Substitutions in a nanobody against bacterial ribosomal protein uL24

The site on uL24, a protein of the large ribosomal subunit, mixes hydrophobic side chains and strand backbone with many lysines and arginines. A binder has to cover the nonpolar surface and satisfy the backbone while accommodating all that positive charge.

Target sequence: MKKFKKGDIVLVTAGKDKGKIGEITKVLPKSDAVVVKGANMYKKHVKPTQNTEGGMVSRERPLSTGKISHVQDGKQLRFAQRKKL

Starting nanobody: DVQLVESGGGLVNPGGSLRLSCAASGRITSSDLMGWFRQAPGKEREFVVAIYGRIFRYDAVSLEGRFTISRDNAKNTVYLQINSLRPEDTAVYYCASAEVSVLVDMERPSDFDYWGQGTLVTVSS

Backbone model:
């Protein structure tokens, strides 16, 4: 059974990226999580190596599959964002 | 390059309806997000509605469901059906597209890659 796979397009339904749409770049089955390109970003200090300068870099933190929904053809997922005026 | 061409704008009476079209050419694929934005005089461009694939739709709640997006893949065209028109709906309506391989905020105009020229909708008072 394929719930989520690399390349799937998903809507983020919770957290700081709620309401955004993007592509899964990695699936973490043991953690029931995925990585969505550009989502759930944080800054990490990476130590210098012989081949890299190091410093602060932005990385995607895994997202729980409970915080995403499919938007692929043949499966209707709808998320309406309400604005109060 | 992708080109988007809107049509169907015009002058309408309050309570009326209008259907806008957005014809896409170039490298638009089924993986592209298509959306409608509008800009009233003196205001920022605001999100109206978006569609991804055949069936995923996302709309602005403040518009009370009066705006419906649909897609004709054979003609590579999206449509905006506007019902129960009000004077506040007077704006230039824009069609836009985005590639969703990078995270997209559907309500943020700067996250969309391609834009049409706009079509003016005027609702008389």
């Amino acid at each position: 059974m394929k719930k989520f796979k690399k390349g799937d397009i998903v809507l983020v339904t919770a957290g700081k990226d709620k309401g955004k749409i993007g592509e899964i770049t990695k699936v973490l089955p043991k953690s029931d999580a995925v990585v969505v390109k550009g989502a759930n970003m944080y800054k990490k200090h990476v130590k210098p190596t012989q081949n890299t300068e190091g410093g602060m870099v932005s990385r995607e933190r895994p997202l729980s599959t409970g915080k995403i929904s499919h938007v692929q053809d043949g499966k209707q997922l709808r998320f309406a964002q309400r604005k109060k005026l | 390059d992708v080109q988007l061409v809107e049509s169907g704008g015009g002058l309408v009476n309050p309570g009326g309806s209008l259907r806008l079209s957005c014809a896409a050419s170039g490298r638009i694929t089924s993986s592209d997000l298509m959306g409608w934005f509008r800009q009233a005089p003196g205001k920022e461009r605001e999100f109206v509605v978006a569609i991804y694939g055949r069936i995923f739709r996302y709309d602005a709640v403040s518009l009370e469901g009066r705006f419906t997006i649909s897609r004709d893949n054979a003609k590579n065209t999206v449509y905006l059906q506007i019902n129960s028109l009000r004077p506040e709906d007077t704006a230039v309506y824009y069609c836009a597209s985005a590639e969703v391989s990078v995270l997209v905020d559907m309500e943020r105009p700067s996250d969309f890659d391609y834009w049409g020229q706009g079509t003016l909708v005027t609702v008389s008072s």

Every structure here is a model, and every gain, loss or lack of effect is a computed estimate, with nothing measured. Numbering is sequential along each chain and follows no antibody scheme. Substitutions are always in the nanobody, and each trial is compared with the working design, the best one so far.

1. E107->R reverses a CDR3 charge that forms a salt bridge with target K83. Predicted binding is sharply reduced. The model finds no reliable pose, plausibly because an attraction to the lysine becomes a repulsion in this arrangement.

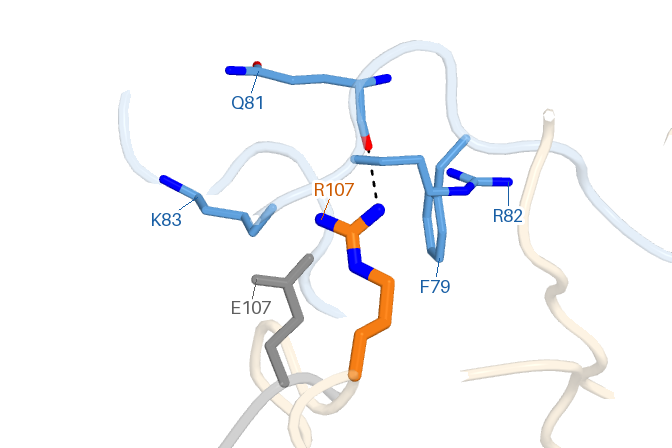
E107->R near target F79, Q81, R82 and K83, with the old side chain gray, the new one orange and target residues blue. Here and below, any dashes link polar atoms that lie close in one sampled model; the description keeps to bonds found in a majority of the models.

2. F56->I + V104->F alters both CDR2 and CDR3. F56 rests on target L11 and V71, while V104 lies against target I21 and shares a backbone hydrogen bond with it. The pair gives a large predicted loss, with no dependable placement. Both positions stay hydrophobic, so shape may be the issue at either one.

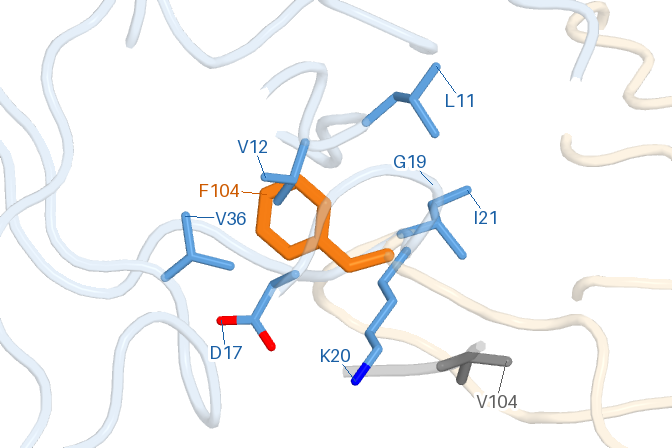
V104->F laid onto the earlier design's pose, near target L11, V12, K20 and I21.

3. I55->Y + Y58->I + V104->E changes a residue that grazes target G74, the ring against target F79, and the valine on target I21. The variant is far less likely to bind, by the model, and has no trustworthy pose. Losing the ring or putting a charge beside I21 could each be responsible.

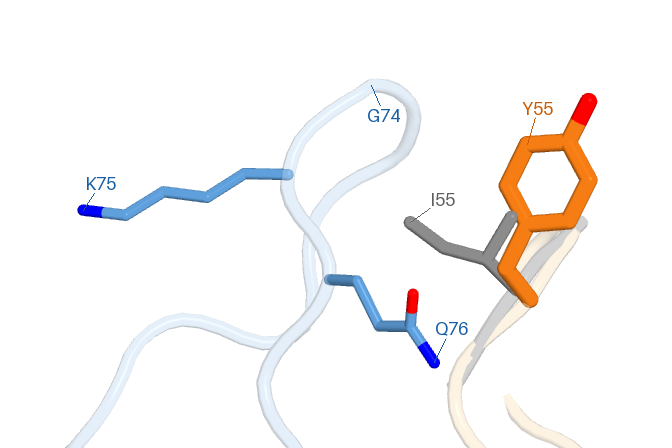
I55->Y overlaid on the earlier pose, beside target G74, K75 and Q76.

4. Y58->G removes the side chain that meets target F79. This is predicted to be very harmful, and no convincing complex forms. As a lone substitution, it shows that position 58 matters, probably through aromatic packing, although glycine also loosens the backbone.

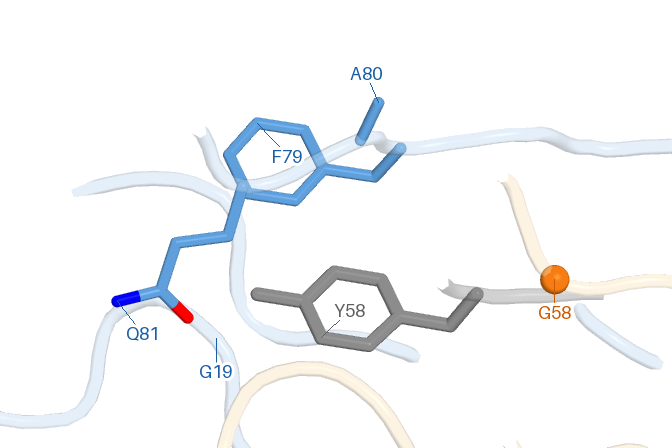
Y58->G superimposed on the earlier pose, near target G19, F79, A80 and Q81.

5. F56->V + V102->G + V104->L shrinks the contact with target L11 and V71, trims a residue that brushes target I21, and lengthens the valine on I21. Predicted binding is greatly reduced. With the pose uncertain, lost hydrophobic coverage is only a guess.

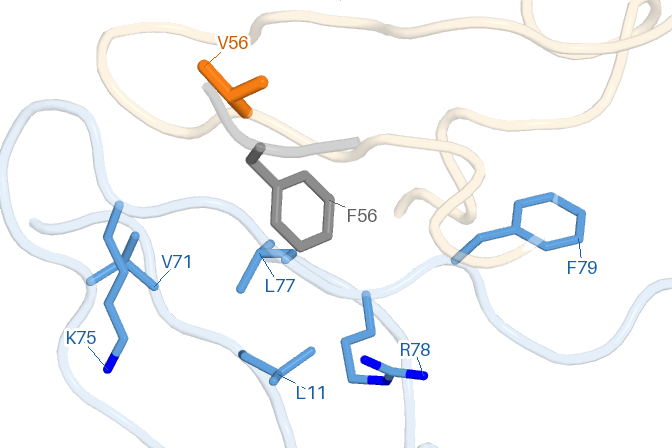
F56->V with target L11, V71, L77 and F79.

6. Y58->D + V104->I replaces the partners of target F79 and I21. The result is far inferior by the score and lacks a reliable pose. The isoleucine is conservative, so trial 4 makes the missing ring the likelier cause, even with an acid offered to a basic target.

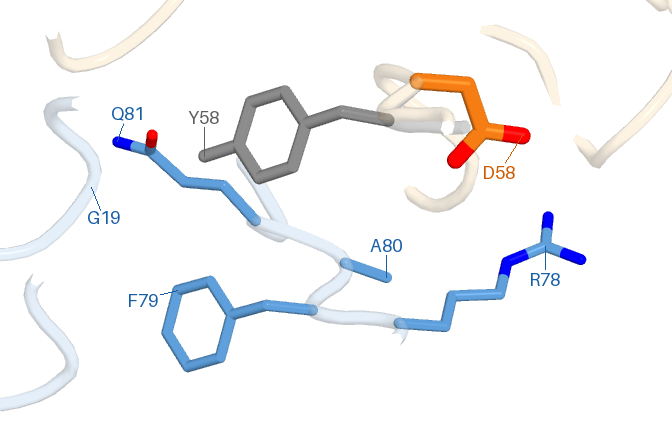
Y58->D laid onto the earlier pose, near target R78, F79, A80 and Q81.

7. D105->H + E107->D changes the acid lying against target K20 and shortens the one paired with target K83. A large predicted loss follows, and the binding geometry is unresolved. Weaker attraction to either lysine could explain it.

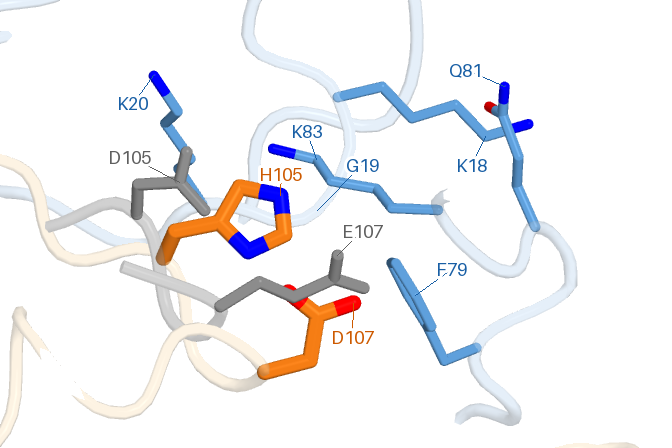
D105->H + E107->D near target K18, K20, F79 and K83.

8. I55->Q + F56->D + L103->E replaces a light contact with target G74, the ring on target L11 and V71, and a leucine nestled among target D17, K20, I21, G38 and A39. By the model, binding is much less likely, with no credible pose. Both acids would probably be costly to bury, and E103 might also repel target D17.

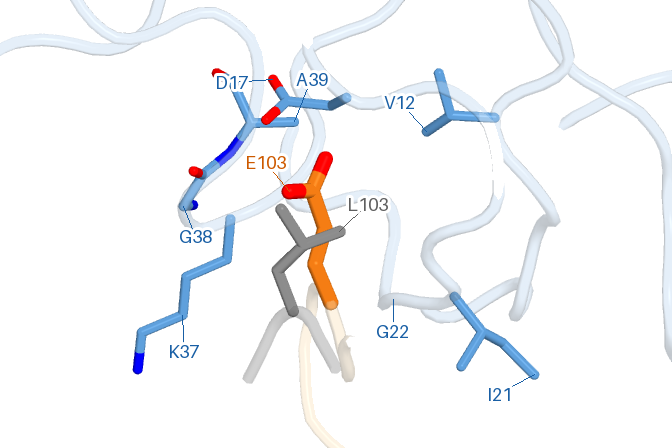
L103->E overlaid on the earlier pose, among target D17, I21, G38 and A39.

9. I55->R + S101->A changes two peripheral residues, which only skim target G74 and target E23 and K37, respectively. The combination is predicted to be very harmful and yields no settled pose. Such light contacts do not explain a loss this large.

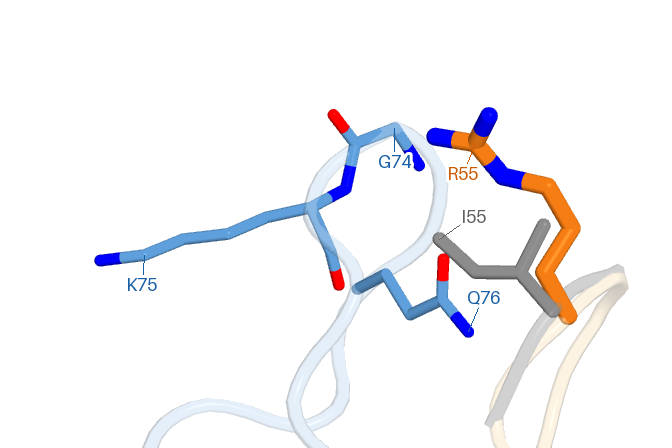
I55->R superimposed on the earlier pose, beside target G74, K75 and Q76.

10. S31->R + M106->P changes a CDR1 serine with no consistent target contact and a methionine lying on target I21. Predicted binding is improved, and this becomes the working design. R31 forms a salt bridge with target E23, while P106 only grazes target G19 and K20. Binder V100 gains packing on target G22 but loses its backbone hydrogen bond to E23. The new charge pair or a stiffer CDR3 could account for the gain.

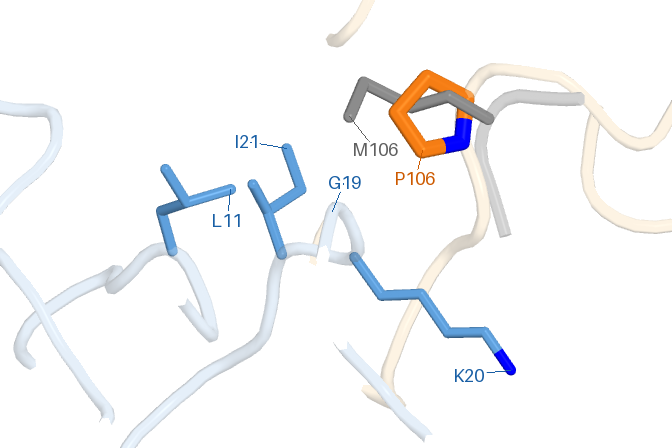
M106->P near target L11, G19, K20 and I21.

11. L33->Y enlarges a CDR1 residue that just reaches target I21. The predicted loss is large, and the pose becomes unreliable. The slight original contact explains little, though a tyrosine might crowd the neighboring binder loops.

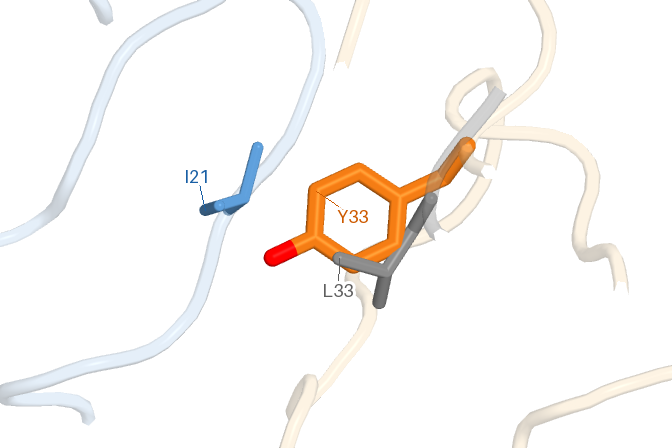
L33->Y beside target I21.

12. E107->R returns on the current working design, where E107 has no salt bridge to target K83 and only brushes target R82. This time it is a predicted gain and is kept. R107 lies against target F79, and three hydrogen bonds appear elsewhere: binder F47 to target Q81, binder R57 to target K75 (backbone to backbone), and binder Y58 to the backbone of target G19. The contrast with trial 1 suggests that, with no salt bridge left to sacrifice, arginine's long side chain can contribute packing.

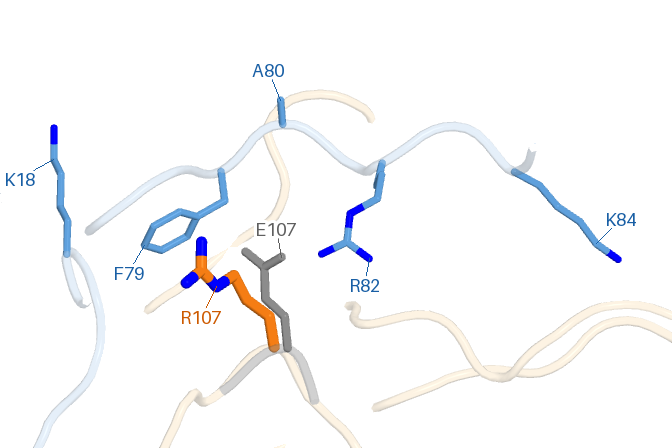
E107->R among target K18, F79, R82 and K84.

13. E99->R reverses a CDR3 charge that has no lasting contact with the target. Predicted binding is essentially unchanged, so the working design stays. R99 finds no partner either, which probably explains the indifference.

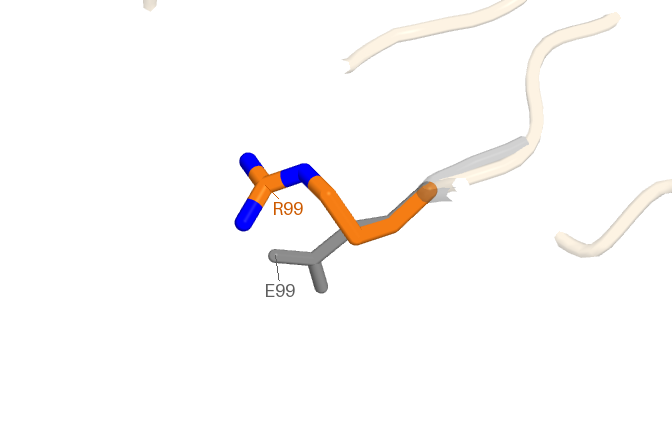
E99->R, with no target residue close enough to draw.

14. I55->S + E99->R combines that reversal, away from the target, with a change to the isoleucine now grazing target Q72 and K75. The pair is predicted to be harmless but offers no advantage, and is not kept. S55 hydrogen-bonds to the backbone of target G74, and the salt bridge from binder R31 to target E23, which comes and goes between models, reappears. Hydrogen bonds at an exposed edge may do little more than replace those to water.

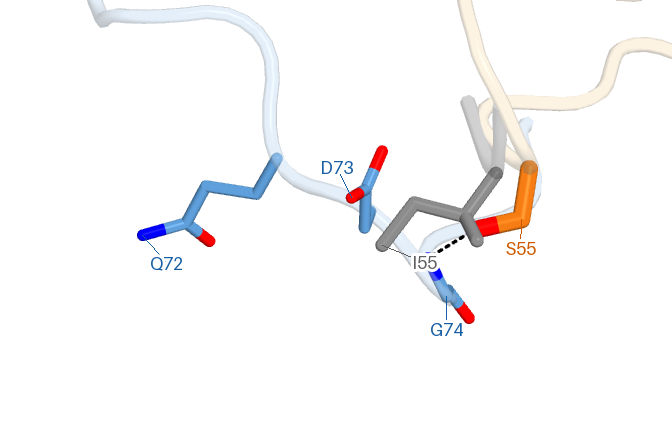
I55->S beside target Q72, D73 and G74.

15. Y52->F + I55->T + Y58->F reworks CDR2. Y52 covers target I9, I21 and V71, and I55 skims target Q72 and K75. Y58 lies on target L77 and F79 and hydrogen-bonds to target G19. Predicted binding is improved, and all three are carried forward. F52 keeps the same partners, T55 just reaches K75, and F58 gives up the hydrogen bond while adding contact with I21.

Elsewhere, binder R31 engages target E23 and the backbone of G7, while binder R38 comes near the like-charged target R82. Binder F56 leaves target L11, and the hydrogen bonds from binder F47 to target Q81 and binder D59 to target Q76 disappear. Rings without hydroxyls may suit this nonpolar patch better, but no substitution is isolated.

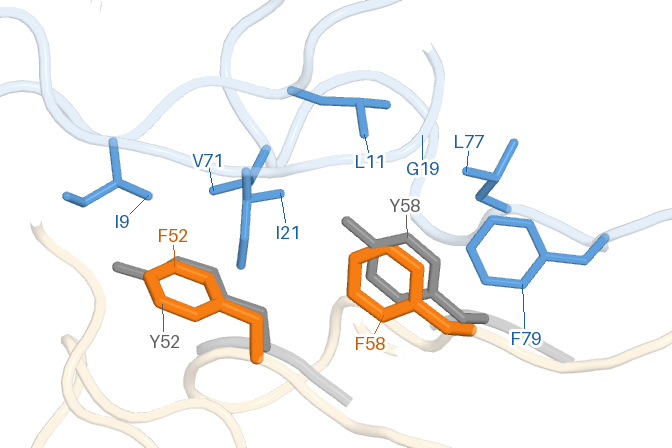
Y58->F and Y52->F against target I9, I21, V71, L77 and F79.

16. F58->Y + V104->P restores a hydroxyl to the ring on target I21, L77 and F79, and replaces the valine whose backbone pairs with I21. Predicted binding is sharply reduced, with no dependable pose. Earlier working designs tolerate Y58, so suspicion falls on proline, which lacks a backbone NH and could disrupt the pairing.

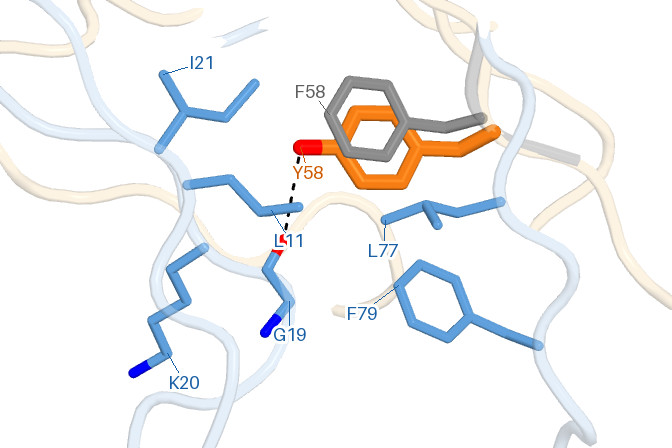
F58->Y near target G19, I21, L77 and F79.

The best design overall comes from trial 15 and carries S31->R + Y52->F + I55->T + Y58->F + M106->P + E107->R. Its predicted binding is greatly improved over the start, and its interface is modelled with confidence.

Final nanobody: DVQLVESGGGLVNPGGSLRLSCAASGRITSRDLMGWFRQAPGKEREFVVAIFGRTFRFDAVSLEGRFTISRDNAKNTVYLQINSLRPEDTAVYYCASAEVSVLVDPRRPSDFDYWGQGTLVTVSS

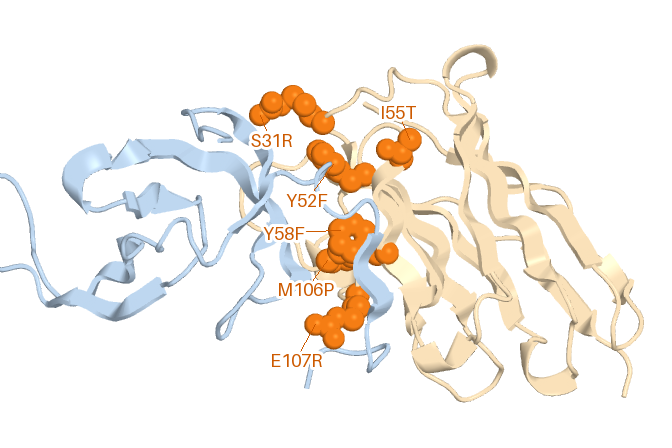
The final complex, with the target pale blue, the binder pale orange and side chains that differ from the start as orange spheres.

The predictions favor a binder that covers target I9, I21, V71, L77 and F79 with aromatic rings at 52, 56 and 58, supported by V100 and L103. Backbone pairing runs alongside: binder 57, 59 and 61 meet target K75, L77 and F79, while binder 101, 103 and 104 meet target E23, K37 and I21. Valine is the safest choice at 104, since every variant replacing it fares much worse, although always with other substitutions present.

The favored charges match local partners: binder R31 with target E23, D59 with target R78, and framework E44 and E46 with target K83 and R82. Arginine at 107, against target F79, helps only in the design that already has R31 and P106. Position 99 tolerates either charge, and 55 accepts a small polar residue. The models argue against stripping the ring from 58 or placing tyrosine at 33 and, less directly, against acids on the hydrophobic patch or proline where backbones pair.